# Shaping a minibinder against an AbiEii toxin

An arginine, with its long arm and charged tip, sits in a loop among the helices of this site. The target is the nucleotidyltransferase AbiEii toxin of a type IV toxin-antitoxin system from Pseudomonadota, possibly just one domain of it, and the binder is a three-helix protein of 63 residues.

Target sequence: MPAPRLRAYPIYTVIAEKLHAIALLGMTNTRLKDYFDLLVLLDREQLDPELQARAIQATFERRGTLVPDVMPIGLTDAFAHDASRRSLWLAFLKKNELPPDPLAAVVDRVRSALAPALIRAVWLSSQAG

Starting binder: SEELIQELVREEAEDYDDEELLSFARNFLRDAEESDDPSLARAFRVIAKAFLVGILRSIRERR

In silico complex, binder last:
Amino acid sequence: MPAPRLRAYPIYTVIAEKLHAIALLGMTNTRLKDYFDLLVLLDREQLDPELQARAIQATFERRGTLVPDVMPIGLTDAFAHDASRRSLWLAFLKKNELPPDPLAAVVDRVRSALAPALIRAVWLSSQAG
Amino acid sequence: SEELIQELVREEAEDYDDEELLSFARNFLRDAEESDDPSLARAFRVIAKAFLVGILRSIRERR
């Protein structure tokens, strides 16, 4: 039996698309909802890191961008401690009546959960080329 | 691209009130003034402008 296709597991593609947006937009990213969505998806799902890495590779290839071999700035402390991004985050939490959760803690958890898949995706991209 | 940034920010702007939009715009204008990267500074100005456009649309549509 061939391995399941990524189309059978849309969660991996959803996560990869959000990661792609974070990587593409960097410090210009105003989509703080994506961080909440990623936190929820990565915390509540039993995810296979290999399938996640394949989805990342496929998504970045389709978008015509290289899989980053360094942590995207939107998953770093520089982003998480930036006053303008923290202001957007606080407004998002307030509007959606969500409990206070520091942006830095959310970014750290997303970074930690995705790092293995991202490292693996870099390797997969090097094998494809 | 600046057009992608404009589109994304304008969609998000609909979720916030005018005072929040003004605060976001001021923050990004300050970031643009403080940035050593001209390309990033320009992007921050695009973001700020998109938030301000959201305020102007809200004012015109108020009735």

However plausible they look, the structures and binding effects here are all computed, and none is measured. Each design makes one or more swaps in the running best and is compared with it.

## Design 1: Y16->F

Problem: What happens when Y16->F removes a hydroxyl from the loop after the binder's first helix?

Solution: The swap is predicted to be tolerated, with no real change. Either ring packs against target A91, so the hydroxyl appears dispensable. The starting design remains the running best.

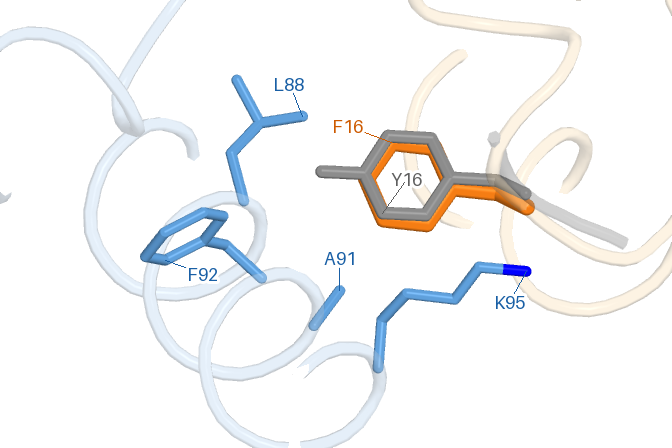
Y16->F near target L88, A91, F92 and K95, with the old side chain gray, the new one orange and target residues blue. Dashes in these pictures mark polar contacts in a single prediction; the discussion ignores those that don't recur across predictions.

## Design 2: F24->L, F44->W and F51->L

Problem: How does the binder fare with F24->L in its second helix and F44->W and F51->L in its third?

Solution: This is a large predicted loss. Binder F24 originally rests on target L88 and A91, F44 on target M27 and T28, and F51 grazes target T30 and L88. The variant cannot be placed reliably, and this design alone cannot apportion the blame. All three phenylalanines stay.

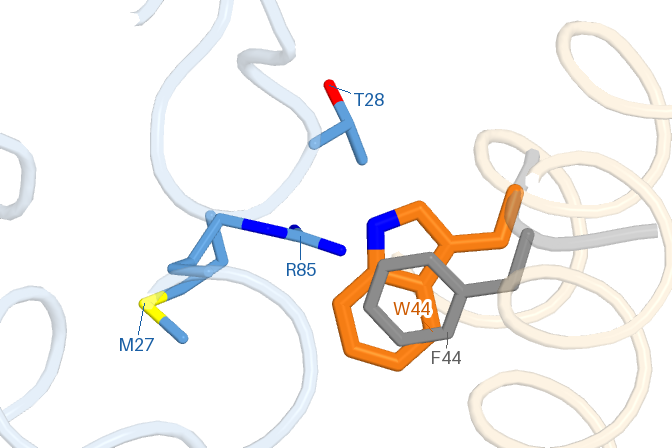
F44->W beside target M27, T28 and R85.

## Design 3: I47->T

Problem: Can the binder's third helix accommodate I47->T?

Solution: The swap is predicted to be very damaging and is dropped. The isoleucine packs against target T28 and T30, whereas the variant has no dependable binding position. Threonine keeps the branched shape but is smaller and polar, so it probably covers the target's threonines less well.

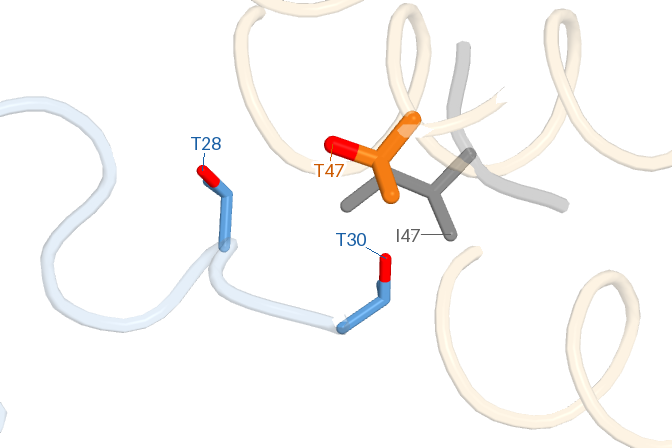
I47->T with target T28 and T30.

## Design 4: F28->Y

Problem: What does F28->Y, which adds a hydroxyl in the binder's second helix, do?

Solution: It comes out behind in the prediction. The phenylalanine nestles among target T30, S84, R85 and L88, and with tyrosine the modelled placement becomes uncertain. Such a surrounded ring may lack room or a hydrogen-bond partner for a hydroxyl. F28 is retained.

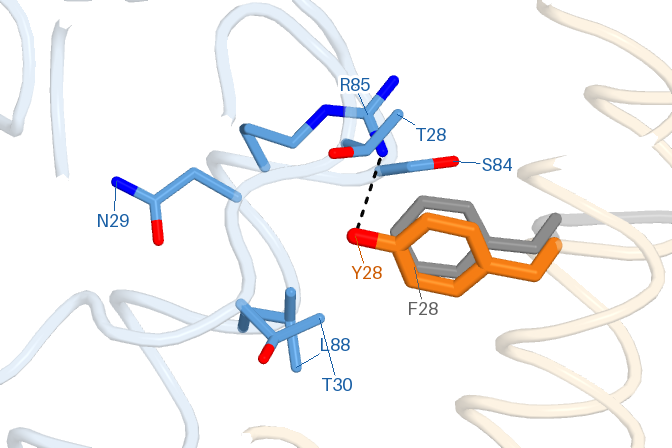
F28->Y among target T30, S84, R85 and L88.

## Design 5: F51->L

Problem: What comes of making F51->L by itself in the binder's third helix?

Solution: A large predicted loss follows, so F51 stays. The ring only brushes target T30 and L88, yet without it no convincing complex emerges. Those contacts do not explain the result; perhaps the ring supports the binder's own core. This swap could have been enough to sink design 2.

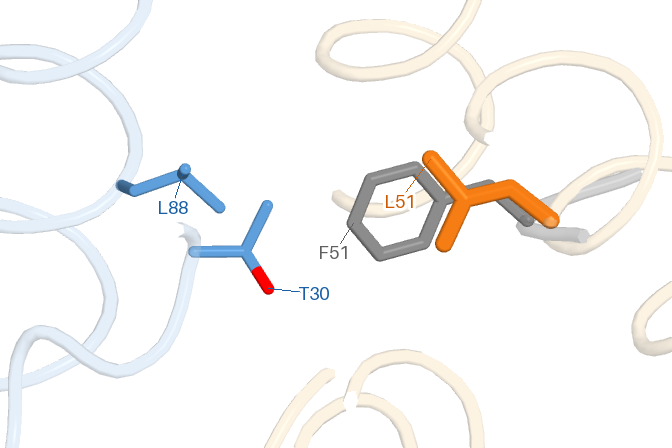
F51->L near target T30 and L88, with the variant laid onto the earlier design's pose.

## Design 6: E20->D

Problem: Does it matter if E20->D shortens an acidic side chain in the binder's second helix?

Solution: Yes, it brings a predicted gain. The glutamate hardly reaches target A91, while the aspartate forms a salt bridge with target K94. Binder Y16 also picks up target F92. The shorter arm seems to put the same charge in a more useful place, and this becomes the running best.

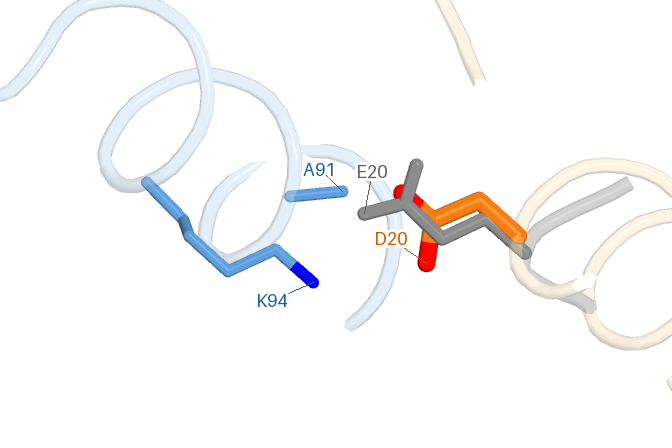
E20->D beside target A91 and K94.

## Design 7: L8->R

Problem: How does L8->R, trading a hydrophobic residue for a charged one in the binder's first helix, turn out?

Solution: It comes out ahead in the prediction and is carried forward. Arginine keeps the leucine's packing against target L25 and R31, and adds a hydrogen bond to target N29 and a salt bridge to target D34. Binder E11 now pairs with target R31 too. These additions apparently outweigh bringing two positive arginines close together.

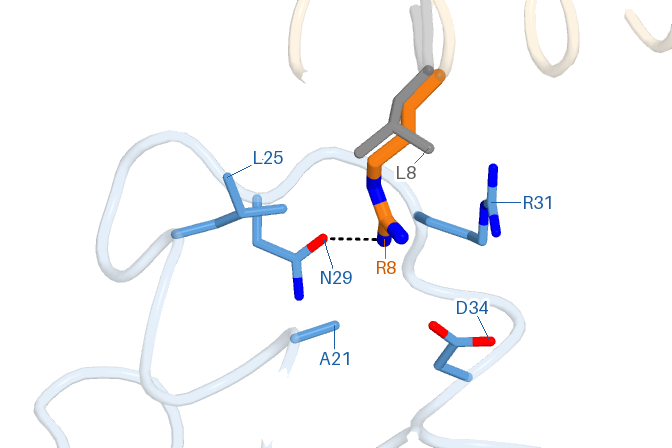
L8->R among target L25, N29, R31 and D34.

## Design 8: E12->D

Problem: What is the effect of E12->D, one turn further along the binder's first helix?

Solution: The swap is predicted to be advantageous and joins the running best. Glutamate packs on and hydrogen-bonds to target T30; aspartate instead lies against target R31 and forms a salt bridge with it. Elsewhere, binder F28 gains packing with target S84, while binder D15 loses a backbone hydrogen bond with target K95. The new charge pair probably makes the exchange worthwhile.

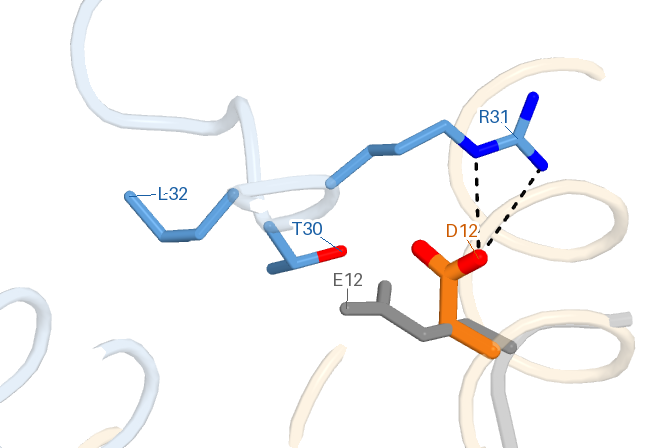
E12->D next to target T30, R31 and L32.

## Design 9: Y16->D, D17->E and L40->A

Problem: What follows from Y16->D and D17->E in the binder's loop, together with L40->A in its third helix?

Solution: The design falls far behind in the prediction and is set aside. Beforehand, binder Y16 covers target A91 and F92, D17 has no lasting contact, and L40 skims target T28. Afterwards the binder has no trustworthy placement. Losing the ring is a plausible cause, but the three swaps cannot be separated.

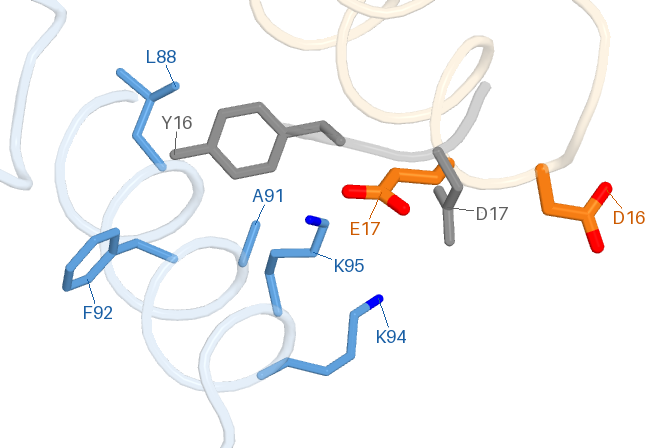
Y16->D and D17->E near target A91, F92, K94 and K95, with the variant laid onto the earlier design's pose.

## Design 10: D20->P

Problem: How does the binder's second helix respond to D20->P?

Solution: The predicted loss is large, and D20 stays. Proline gives up the salt bridge to target K94 and makes no steady contact in return, while binder F28 slips off target S84. Together with design 6, this suggests that a well-placed negative charge matters here, though proline may also disturb the backbone.

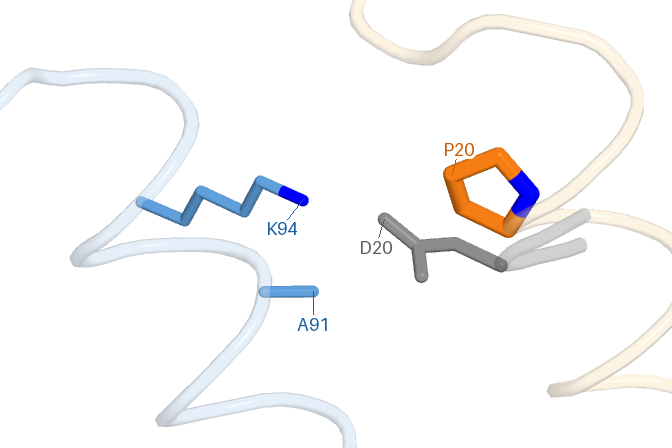
D20->P with target A91 and K94.

## Design 11: S23->G

Problem: What changes when S23->G removes a side chain from the binder's second helix?

Solution: The prediction is about even. Neither residue holds a contact with the target, and the helix apparently copes with glycine's flexibility. The running best keeps S23.

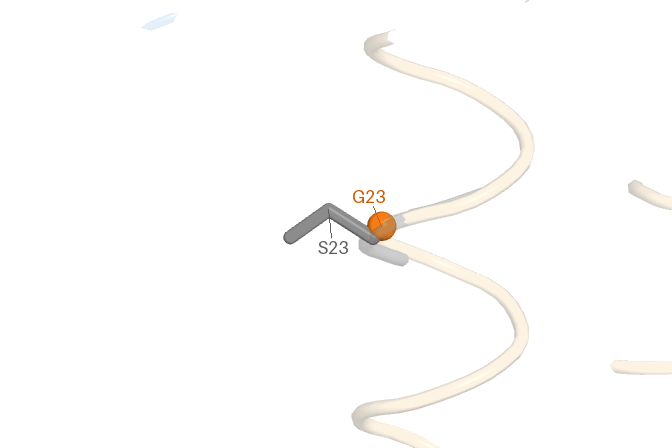
S23->G, with no target residue close enough to be drawn.

## Design 12: D12->P

Problem: Where does D12->P, in the binder's first helix, leave the design?

Solution: The swap is predicted to be severely damaging and is discarded. Proline still touches target R31 but cannot form the salt bridge, and binder R8 loses its hydrogen bond to target N29. Binder L4 gains packing on target L24 and L25, hinting that the helix shifts. The lost polar contacts and proline's strain on a helix may both contribute.

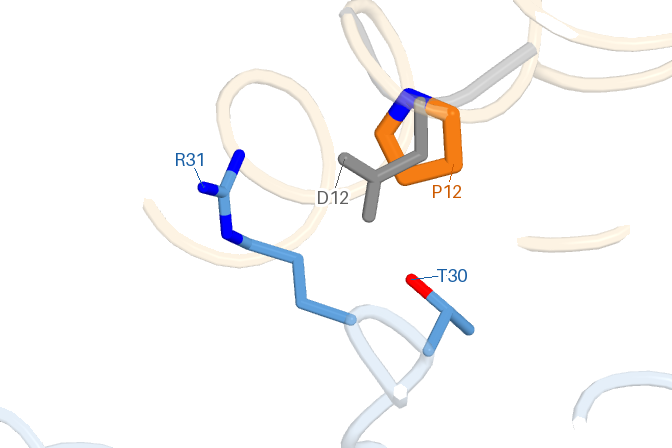
D12->P beside target T30 and R31.

## Design 13: Y16->K

Problem: Does Y16->K suit the loop after the binder's first helix?

Solution: No, it gives a large predicted loss. Tyrosine lies against target A91 and F92, whereas the lysine variant finds no reliable fit. A flexible, charged chain is probably a poor substitute for a ring on this nonpolar patch. Y16 remains.

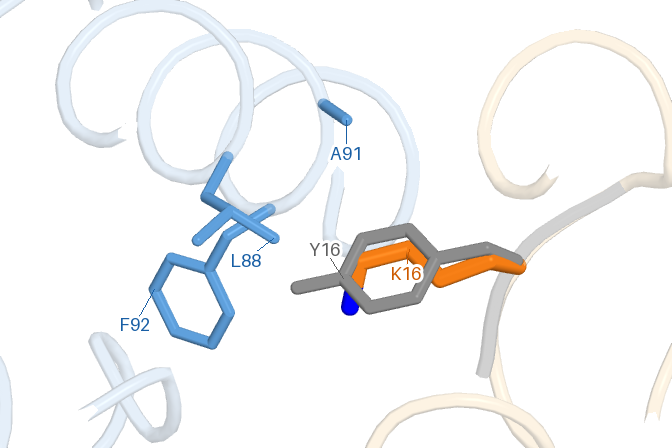
Y16->K near target L88, A91 and F92, with the variant laid onto the earlier design's pose.

## Design 14: Y16->R

Problem: What about Y16->R, which puts a flat, charged group at the same binder position?

Solution: This also comes out far behind in the prediction, leaving the running best unchanged. With the ring gone from target A91 and F92, the binder's position is again uncertain. Of the replacements tried, only phenylalanine is tolerated, which points to a need for an uncharged aromatic side chain.

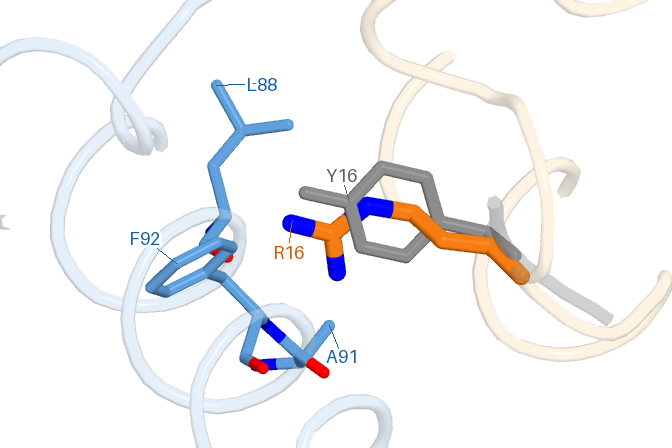
Y16->R near target L88, A91 and F92, with the variant laid onto the earlier design's pose.

## Design 15: E11->D

Problem: How does shortening an acid with E11->D play out in the binder's first helix?

Solution: It is predicted to be tolerated, with neither gain nor loss. The glutamate's salt bridge to target R31 dwindles to a faint touch with aspartate. That bridge may be secondary because binder D12 already pairs with the same arginine. E11 is kept.

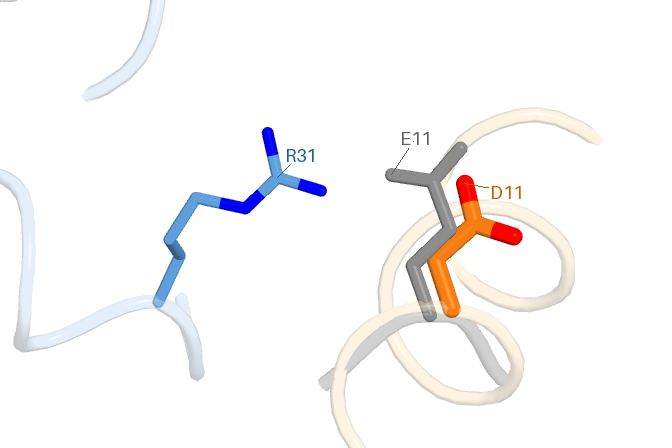
E11->D beside target R31.

## Design 16: R8->D, D12->E and F44->Q

Problem: What results from R8->D and D12->E in the binder's first helix, plus F44->Q in its third?

Solution: The combination is a heavy predicted loss and is not kept. In the running best, binder R8 bonds to target N29 and D34, D12 pairs with target R31, and F44 rests on target M27. The variant yields no credible arrangement. An acid at position 8 might repel target D34, but no single swap can be blamed.

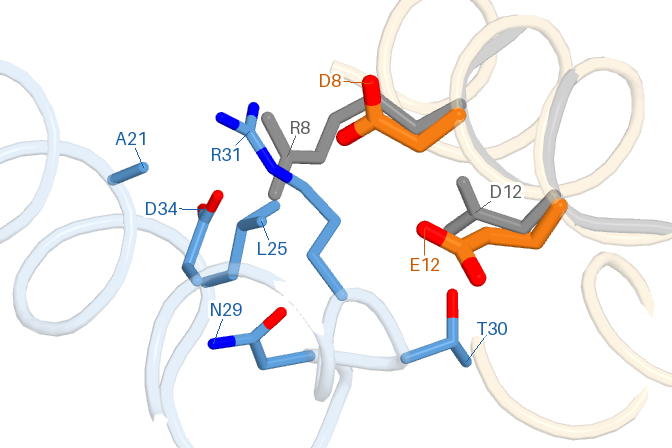
R8->D and D12->E among target L25, N29, T30, R31 and D34.

## Design 17: S1->M, E3->R and E33->A

Problem: How does the binder do with S1->M at its tip, E3->R in its first helix and E33->A in its second?

Solution: It comes out ahead in the prediction, and all three swaps are carried forward. Methionine packs against target L24, where serine had no steady contact. Binder positions 3 and 33 make no lasting target contact before or after. The added hydrophobic packing may help, as may changes in charge or helix stability, but none is tested alone.

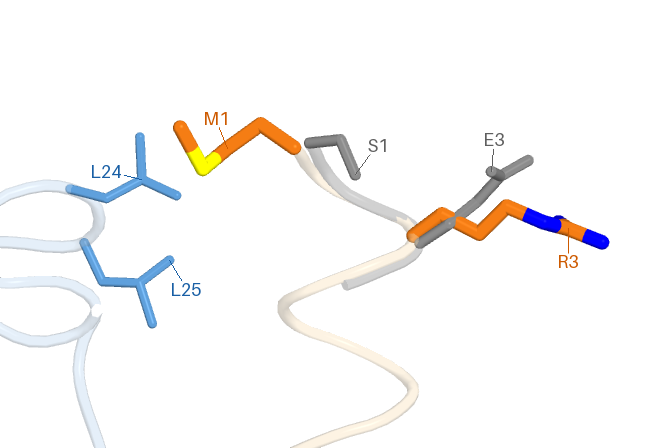
S1->M and E3->R near target L24 and L25.

## The overall best

Design 17 is the overall best, combining S1->M, E3->R, L8->R, E12->D, E20->D and E33->A. It comes out far ahead of the start in the prediction, with a confidently modelled interface.

Final binder: MERLIQERVREDAEDYDDEDLLSFARNFLRDAAESDDPSLARAFRVIAKAFLVGILRSIRERR

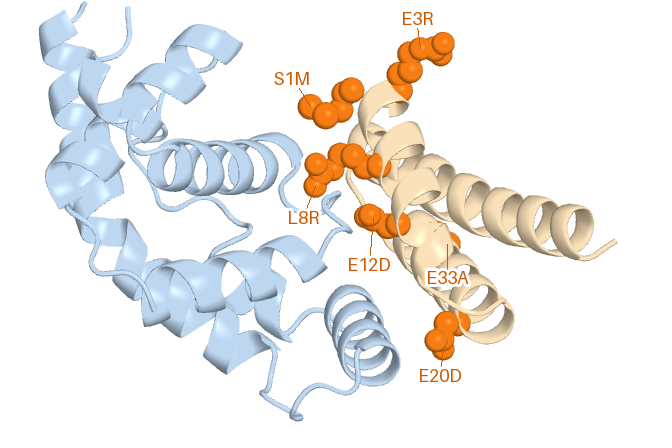
The whole final complex, with the target pale blue, the binder pale orange and side chains that differ from the start as orange spheres.

## What this target wants

The predictions favor a hydrophobic center. Binder F28 sits among target T30, S84, R85 and L88, and binder I47 covers target T28 and T30. Binder position 16 wants tyrosine or phenylalanine against the patch around target A91. Binder F51 is worth keeping despite its slight contact. Binder F24 and F44 add packing on target L88 and M27 respectively, though neither is tested alone.

Around that center, the predictions favor carefully placed charges: arginine at binder position 8 for target N29 and D34, aspartate at 12 for target R31, and aspartate at 20 for target K94. Binder D31 pairs with target R85 at both start and finish but is untested. Binder positions 11 and 23 accept the small changes tried.

The predictions argue against charge at binder position 16, proline at 12 or 20, tyrosine at 28, threonine at 47 and leucine at 51.